# Fitting a nanobody to a Sel1 repeat protein

The chemical problem at this site is that hydrophobic and aromatic side chains share a mostly helical surface with many carboxylates. A binder has to cover the greasy parts without stripping water from charges it cannot pair. The target is a Sel1 repeat-containing protein from Ectothiorhodospira, possibly one domain of it, and the binder is a nanobody.

Target sequence: MNRNITLDTAERLTGLSRRTLRRRLAVDMPRQERLRRVDKGYIPLRCLRGDLPGDLGPEDERVIVLADQGYAEAQHHVALMLMEAGFSDLAIYWLEQAAAQDYPDAMHWLGRCHVSGEGVEEDEIRGLDWLRRAAAKGHIISQKQLEGLSPMYVFGQDRL

Starting nanobody: QVQLVESGGGMVQPGGSLRLSCAASGFYFSLFNLSWVRRAPGKGPEWVSTIRRDEDDKSYADSVKGRFTISRDNAKNTLYLQMNSLKPEDTALYYCAREIEIGGIIYYDHWGQGTQVTVSS

The predicted pose of the binder on its target:
Amino acid sequence: MNRNITLDTAERLTGLSRRTLRRRLAVDMPRQERLRRVDKGYIPLRCLRGDLPGDLGPEDERVIVLADQGYAEAQHHVALMLMEAGFSDLAIYWLEQAAAQDYPDAMHWLGRCHVSGEGVEEDEIRGLDWLRRAAAKGHIISQKQLEGLSPMYVFGQDRL
Amino acid sequence: QVQLVESGGGMVQPGGSLRLSCAASGFYFSLFNLSWVRRAPGKGPEWVSTIRRDEDDKSYADSVKGRFTISRDNAKNTLYLQMNSLKPEDTALYYCAREIEIGGIIYYDHWGQGTQVTVSS
Repeated sequence: MNRNITLDTAERLTGLSRRTLRRRLAVDMPRQERLRRVDKGYIPLRCLRGDLPGDLGPEDERVIVLADQGYAEAQHHVALMLMEAGFSDLAIYWLEQAAAQDYPDAMHWLGRCHVSGEGVEEDEIRGLDWLRRAAAKGHIISQKQLEGLSPMYVFGQDRL
Repeated sequence: QVQLVESGGGMVQPGGSLRLSCAASGFYFSLFNLSWVRRAPGKGPEWVSTIRRDEDDKSYADSVKGRFTISRDNAKNTLYLQMNSLKPEDTALYYCAREIEIGGIIYYDHWGQGTQVTVSS
């Protein structure tokens, strides 16, 4: 299935400039599709596969399309994909989009990123505020972290 | 939103077998690595097994290799643990956990309430 996203989303997903994205579109597309694409502000995901984390399958691509459409769970998942791939700076945008929709997992991870300085400049006050918001929405791990009971979720990191 | 619900625990005699299930909802199940973790009475949590989103990539703690088999059914959003040749030291509360790896560190950001396995004569 050939799936398309907006150029805005492609910029936020890859960190590439709009000019670079248009070059990818011009090189990799059939002539007829290129003409339609330029007029619509969209780019097929196949044009970006070399710029995305490696092992993306059809379900990963479906989630990326949902994130482009504004679904909070999908936006949060895209953030996780980017963080797992080492692009936490790109992930912050997606965490913010999902957190703005009161998605508790995104609030939690955004809070963690601010506390630790992952993908953003360290800001413990801002991070704790996000963790408090996630906890208020019922996020169990955030509640435990604020109570000082965090060790339960980070085990096995040493040789498991 | 995210839910993991373990079931299939119970009491068995040494040498017996049990199959644990973990029903998942509220997330893109097929895109996550998943783990079984257990907590024996009076002890801390112990990693048991992980199955990656690629179903063929499985790993086990030395204490359960050859006896336990992890599997997943992405169509049913369900994780399984087949436990054979059970020993009294396998007695524990067994948790299903969602795994996230960042910078080489593994986090379990969601897990269930657990299902009790008791192995005694």

The structures and binding effects here are all model predictions, so experiments might show something different. Numbering runs sequentially along each chain and follows no antibody scheme. Each candidate is made from, and compared with, the best design so far.

## CDR1, CDR2 and the middle of CDR3

The first candidate swaps L to E at position 31, R to K at 53 and Y to E at 107. In CDR1, L31 rests against target E59, D60 and H77. R53 in CDR2 forms a salt bridge with target D60, and Y107 in CDR3 lies against target W109, R112 and Y153. For this binder, the swaps are predicted to hinder binding severely. No reliable pose emerges, so new contacts are unknown. Putting a carboxylate beside two target acids is a plausible cause, as is putting one against a tryptophan.

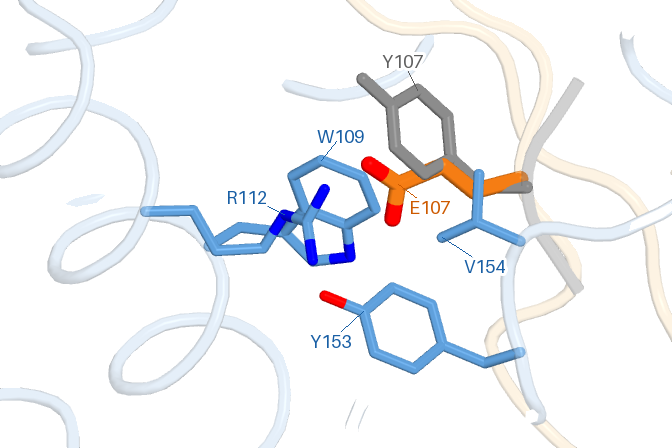
Y to E at position 107, overlaid on the earlier pose, with the old side chain gray, the new one orange and target W109, R112, Y153 and V154 blue. Throughout, dashed lines are the polar contacts of just the one model drawn; the description keeps to bonds found in a majority of the models.

Next come L to T at position 31, E to K at 101 and Y to M at 107. These alter the same two packing residues, plus E101, whose backbone hydrogen-bonds to target E84. The set leaves the nanobody a much weaker binder in the prediction. The model cannot place it with confidence. Neither packing position gains a charge this time, so lost shape complementarity may matter, though the lysine could also contribute.

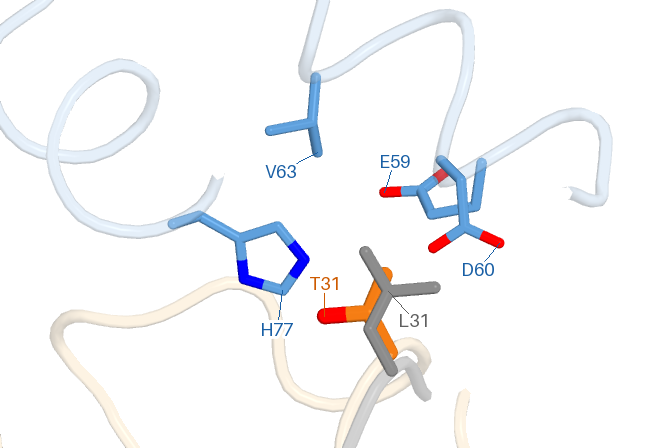
L to T at position 31, with target E59, D60, V63 and H77.

Another candidate pairs I to H at position 100 with D to F at 109. I100 sits among target L80, E84 and W109, while the binder's D109 is close to a like charge, target D105. The computed verdict on binding: greatly worsened. There is no dependable complex to inspect. Removing a repulsion sounds useful, but a polar imidazole in a largely hydrophobic spot, or the bulk of phenylalanine, may outweigh it.

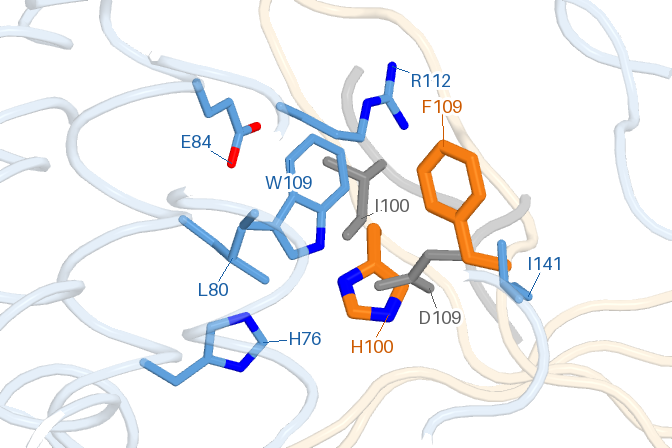
D to F at position 109 and I to H at 100, with target H76, L80, E84, W109, R112 and I141.

Now take I to T at position 102 and I to H at 105. I102 leans on target M83 and W109, whereas I105 only grazes target Q157. The model flags a possible large loss of affinity. T102 keeps both packing partners and adds hydrogen bonds to target E118 and the M83 backbone, while H105 stays peripheral. However, target E84 loses its packing with binder I100 and its bond to the E101 backbone, and ends up near the E101 carboxylate. The new hydrogen bonds apparently cannot pay for that disruption.

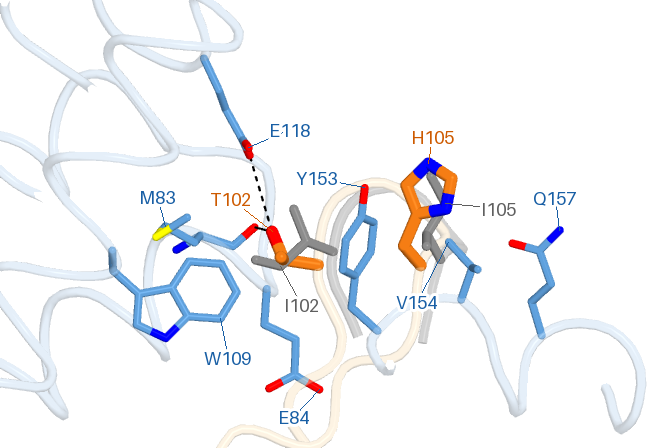
I to T at position 102 and I to H at 105, with target M83, E84, W109, E118 and Q157.

The following swaps are Y to I at position 28, E to G at 101 and Y to D at 107. Y28 spans target V63, E73, A74 and H77, the E101 backbone holds target E84, and Y107 covers the patch around target W109. When this set is modeled, the complex is strongly destabilized. No trustworthy pose results. Losing two aromatic rings while glycine loosens CDR3 could explain it.

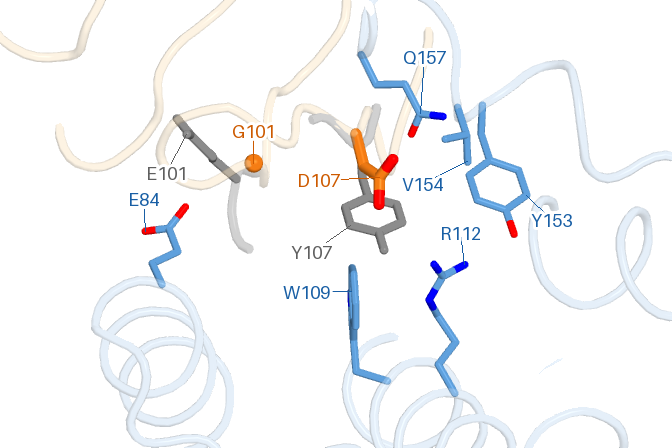
Y to D at position 107 and E to G at 101, overlaid on the earlier pose near target E84, W109, R112 and Y153.

## The base of CDR3

Here the swaps are Y to M at position 108 and H to E at 110. Y108 brushes target Y153 and F155, and H110 both touches and hydrogen-bonds to target D105. For this binder, the pair is expected to hinder binding. M108 settles against target F155, and binder V2, G26 and F27 gain contacts. E110 bonds to target H139 but takes over from binder D109 as the acid next to target D105. Trading a hydrogen bond for repulsion probably costs more than those gains return.

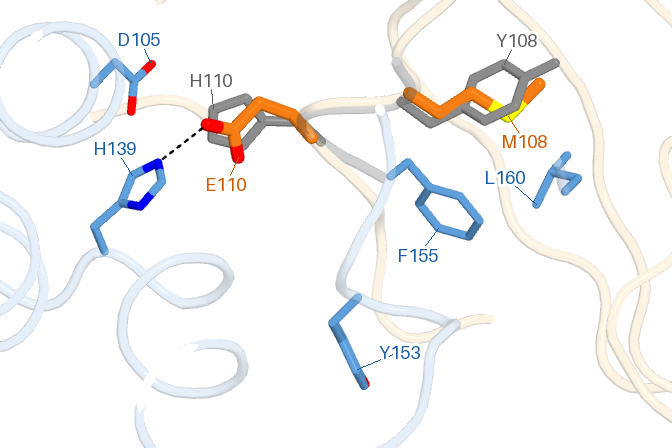
Y to M at position 108 and H to E at 110, with target D105, H139, Y153 and F155.

## Around target H77, L80 and W109

Still on the starting sequence, this candidate has F to Y at position 32, I to L at 100 and E to N at 101. F32 contacts target H77 and L80, I100 contacts target L80, E84 and W109, and E101 bonds through its backbone to target E84. The trio leaves the nanobody a stronger predicted binder, and all three swaps carry forward.

Y32 preserves the ring packing and adds a hydrogen bond to target H77. L100 keeps target L80 and W109, and N101 keeps the backbone bond without bringing a negative charge toward target E84. Binder L31 also reaches target V63. Each is a plausible benefit, but their shares cannot be separated.

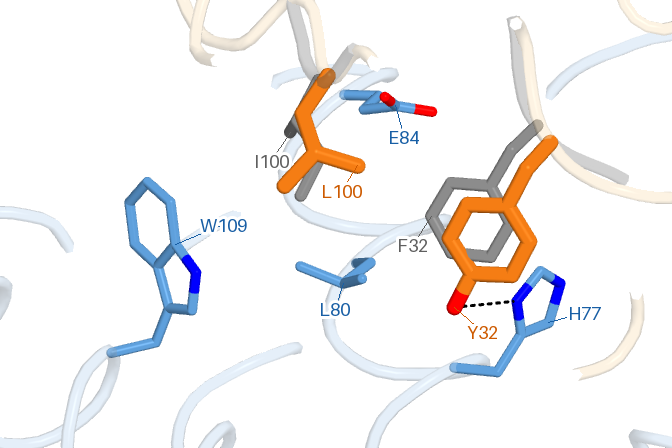
I to L at position 100 and F to Y at 32, with target H77, L80, E84 and W109.

From there come Y to P at position 28, Y to V at 32 and N to Q at 101. Both tyrosines touch target H77, and N101 supplies the backbone bond to target E84. The predicted binding verdict: much worse. The pose is too uncertain to read, but proline and valine seem unlikely to cover the surface that two rings did.

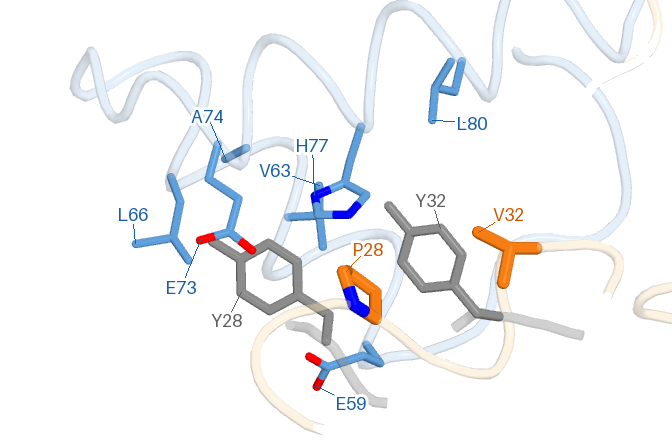
Y to P at position 28 and Y to V at 32, with target V63, E73, A74, H77 and L80.

A different trio is Y to S at position 28, N to K at 101 and Y to L at 107. Y28 occupies the patch around target V63 and A74, N101 bonds to target E84, and Y107 now touches target W109 and R112, hydrogen-bonding to the latter. The prediction flags a possible steep drop in affinity. No clear binding mode appears. Serine's small size is a reasonable suspect, so this says little about leucine at 107 alone.

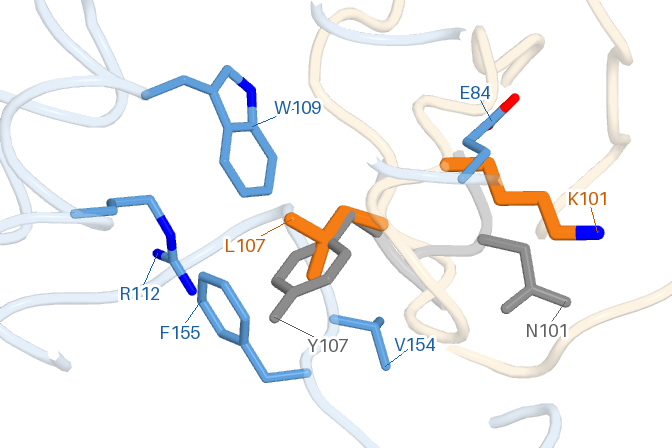
Y to L at position 107 and N to K at 101, overlaid on the earlier pose near target E84, W109 and R112.

Within CDR3, the next swaps are L to E at position 100, I to S at 106 and Y to W at 108. L100 nestles against target L80 and W109, while the other two make only glancing contacts, mostly near the target's C terminus. When these swaps are modeled, the complex is badly destabilized. The model settles on no firm arrangement. A likely liability is burying glutamate against hydrophobic groups with target E84 nearby.

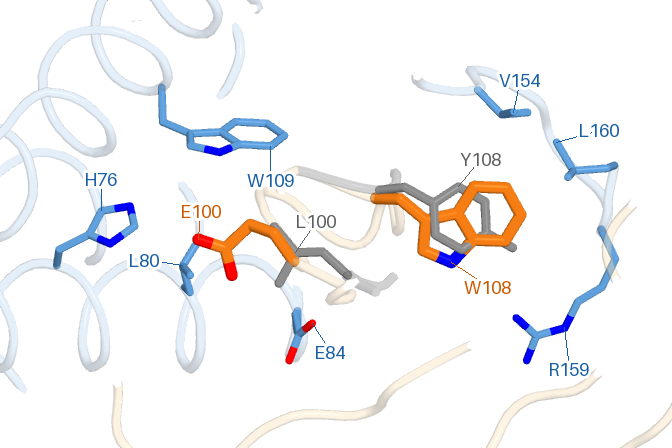
L to E at position 100 and Y to W at 108, overlaid on the earlier pose near target L80, E84, W109 and R159.

Then come N to S at position 33, I to Y at 105 and Y to I at 107. Of the old residues, only Y107 has steady partners, target W109 and R112. For this binder, the combination helps predicted binding, and it becomes the best design so far.

I107 retains only target W109, and neither S33 nor Y105 makes a lasting contact. Elsewhere, L31 loses target V63, but L100 and I102 close onto target E84, and the F27 backbone bonds to target E73. A compact, branched residue at 107 may let the loops seat better, although the other swaps could act indirectly.

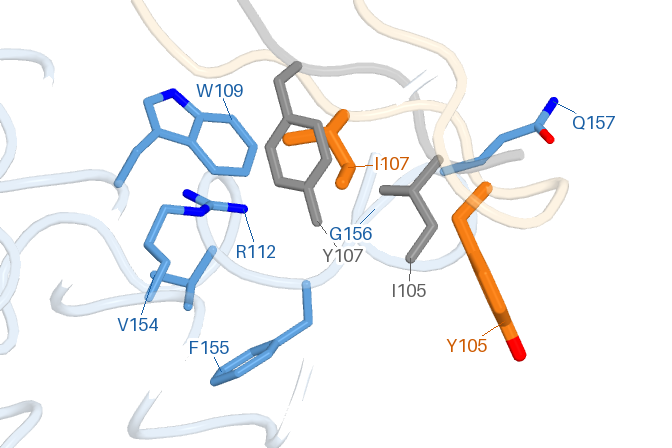
Y to I at position 107 and I to Y at 105, with target W109, R112 and V154 through Q157.

## CDR1 and CDR2 along target E73 and D60

This candidate combines Y to P at position 28 with I to Y at 107. Y28 lies across target V63, E73, A74 and H77, and I107 touches target W109. The pair leaves the nanobody a weaker binder in the model. P28 contacts target E59, V63 and H77, while Y107 reaches target W109, R112 and V154. Gone are the hydrogen bonds from binder F27 to target E73 and binder D109 to target W109, along with L31's contact with target H77. Both swaps may be unsettling their neighbors.

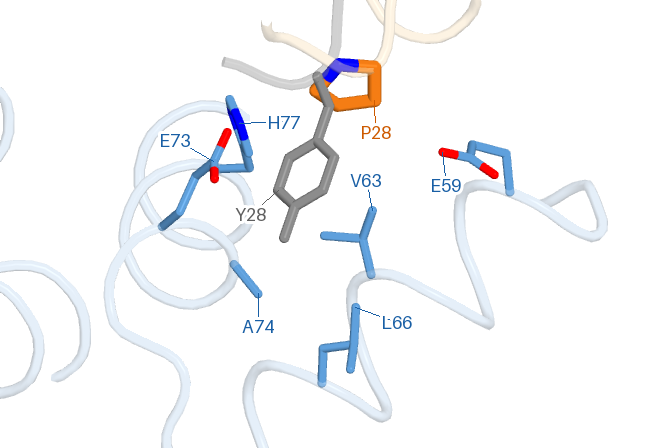
Y to P at position 28, with target E59, V63, L66, E73, A74 and H77.

Next door, the swaps are G to E at position 26 and F to K at 27. The old residues hydrogen-bond through their backbones to target Y103 and E73, respectively. The modeled verdict on binding: sharply worsened. Both bonds disappear, E26 sits near the like charge of target E73, K27 hardly reaches that acid, and Y28 loses target A74. This stretch probably depends on a backbone shape that the original residues support.

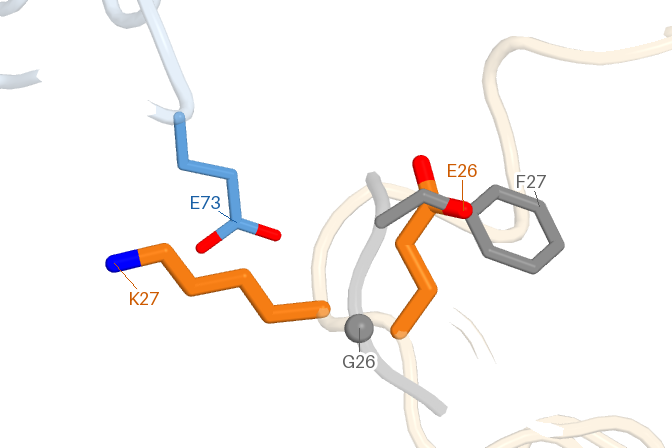
G to E at position 26 and F to K at 27, with target E73.

Now consider R to K at position 53 with Y to Q at 105. R53 pairs with target D60, and Y105 has no stable partner. The model flags a possible affinity gain, and both swaps are kept. K53 maintains the salt bridge, Q105 has no steady contact at this stage, and L31 regains target V63. These small differences do not clearly explain the gain. They do show that K53, also present in the first candidate, is tolerated in other company.

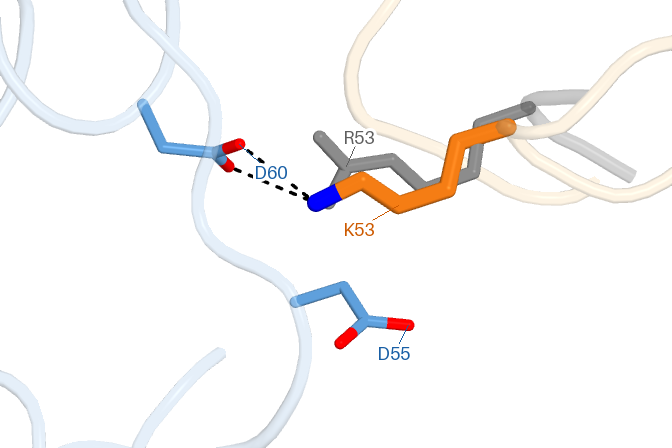
R to K at position 53, with target D55 and D60.

## The CDR3 stem and target D105

The next pair is D to N at position 54 and H to G at 110. D54 has no persistent target contact, while H110 hydrogen-bonds to target D105 and rests against it and target H139. When the pair is modeled, the complex is stabilized, making this the best design so far.

G110 merely skims target I141, and binder R98 loses its salt bridge to target D105. In exchange, D105 bonds to the backbone of binder V2 and is no longer close to binder D109. Removing the histidine may make room for this rearrangement, and neutralizing position 54 may suit an acidic site.

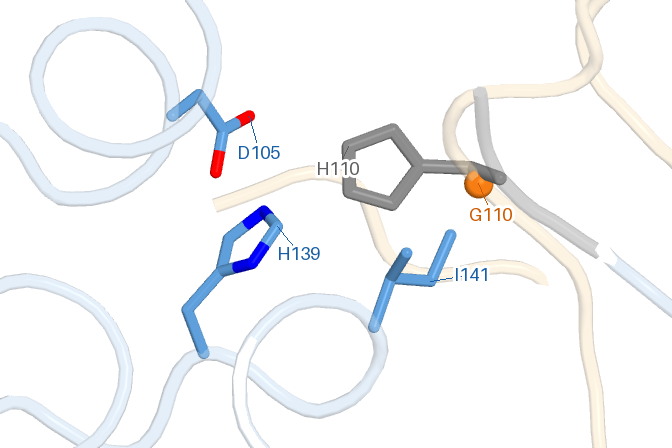
H to G at position 110, with target D105, H139 and I141.

On that background come S to L at position 30, R to L at 98 and G to S at 110. The old contacts are all light: S30 with target E59, R98 with target H76 and L80, and G110 with target I141. For this binder, the swaps hinder computed binding. L30 now presses on target E59 and V2 on target D105, but L98 has no regular partner and S110 remains marginal. The contacts offer little explanation, though losing a positive charge near so many acids could matter.

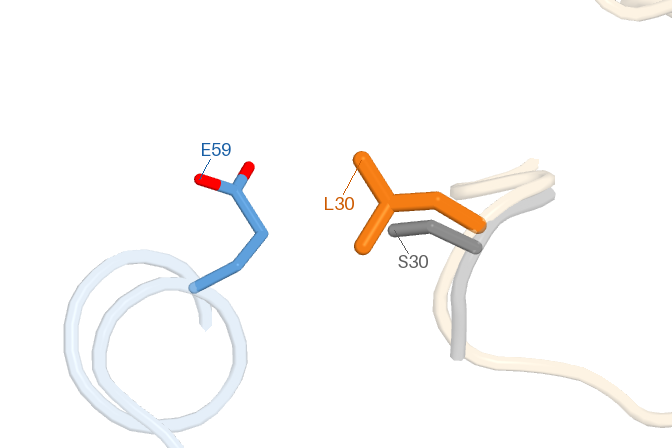
S to L at position 30, with target E59.

## The hydrophobic center

This candidate restores starting residues: Y to F at position 32, L to I at 100 and I to Y at 107. Y32 touches target L80 and bonds to target H77, L100 contacts target L80, E84 and W109, and I107 rests on that tryptophan. The reversal leaves the nanobody a far weaker predicted binder.

F32 keeps its packing but lacks the hydrogen bond, I100 misses target L80, and I102 loses target E84. Y107 recovers its packing and hydrogen bond with target R112, apparently without compensating. This supports Y32, L100 and I107 as a group, without ranking them.

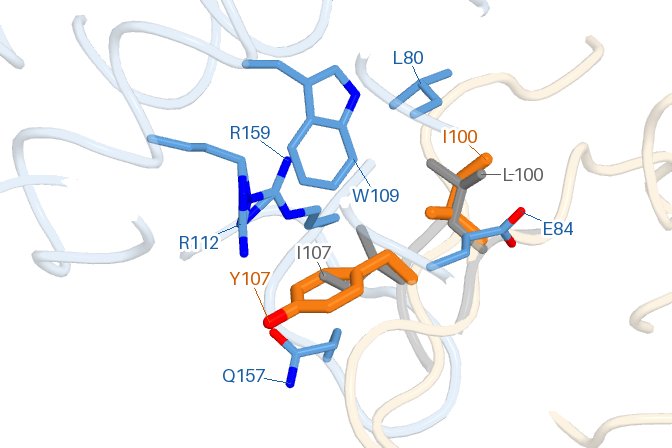
I to Y at position 107 and L to I at 100, with target L80, E84, W109 and R112.

## What the target wants from a binder

The best design overall is the candidate that introduced N54 and G110. It also carries Y32, S33, K53, L100, N101, Q105 and I107. It is predicted to bind far better than the start, with a confidently modeled interface.

Final sequence: QVQLVESGGGMVQPGGSLRLSCAASGFYFSLYSLSWVRRAPGKGPEWVSTIRKNEDDKSYADSVKGRFTISRDNAKNTLYLQMNSLKPEDTALYYCARELNIGGQIIYDGWGQGTQVTVSS

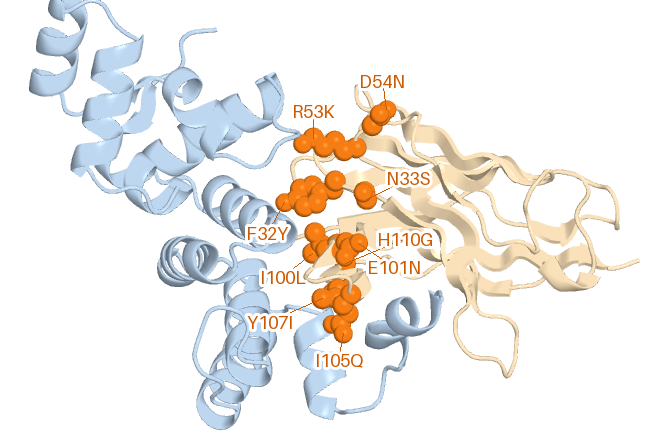
The whole final complex, with the target pale blue, the binder pale orange and side chains that differ from the start as orange spheres.

In CDR1, the predictions favor tyrosines at 28 and 32 and leucine at 31, gathered around target H77, with G26 and F27 presenting their backbones to target Y103 and E73. In CDR2, they favor keeping a positive charge at 53 for target D60, beside a neutral residue at 54.

In CDR3, they favor aliphatic L100, I102 and I107 around target W109, neutral N101 beside target E84, and glycine at 110. The final model also has binder D109 bonding to target W109, binder E99 pairing with target R159, and framework V37, P45, Y95 and W111 covering the patch at target M152 and F155. Neither E99 nor those framework positions is varied here.

The predictions disfavor candidates that put acids at 26, 31, 100, 107 or 110, remove the CDR1 rings, or make 100 or 102 polar. Since every candidate changes several residues, these preferences are inferences from combinations. Across them, an extra hydrogen bond tends to look worthwhile only when the surrounding packing and backbone contacts survive.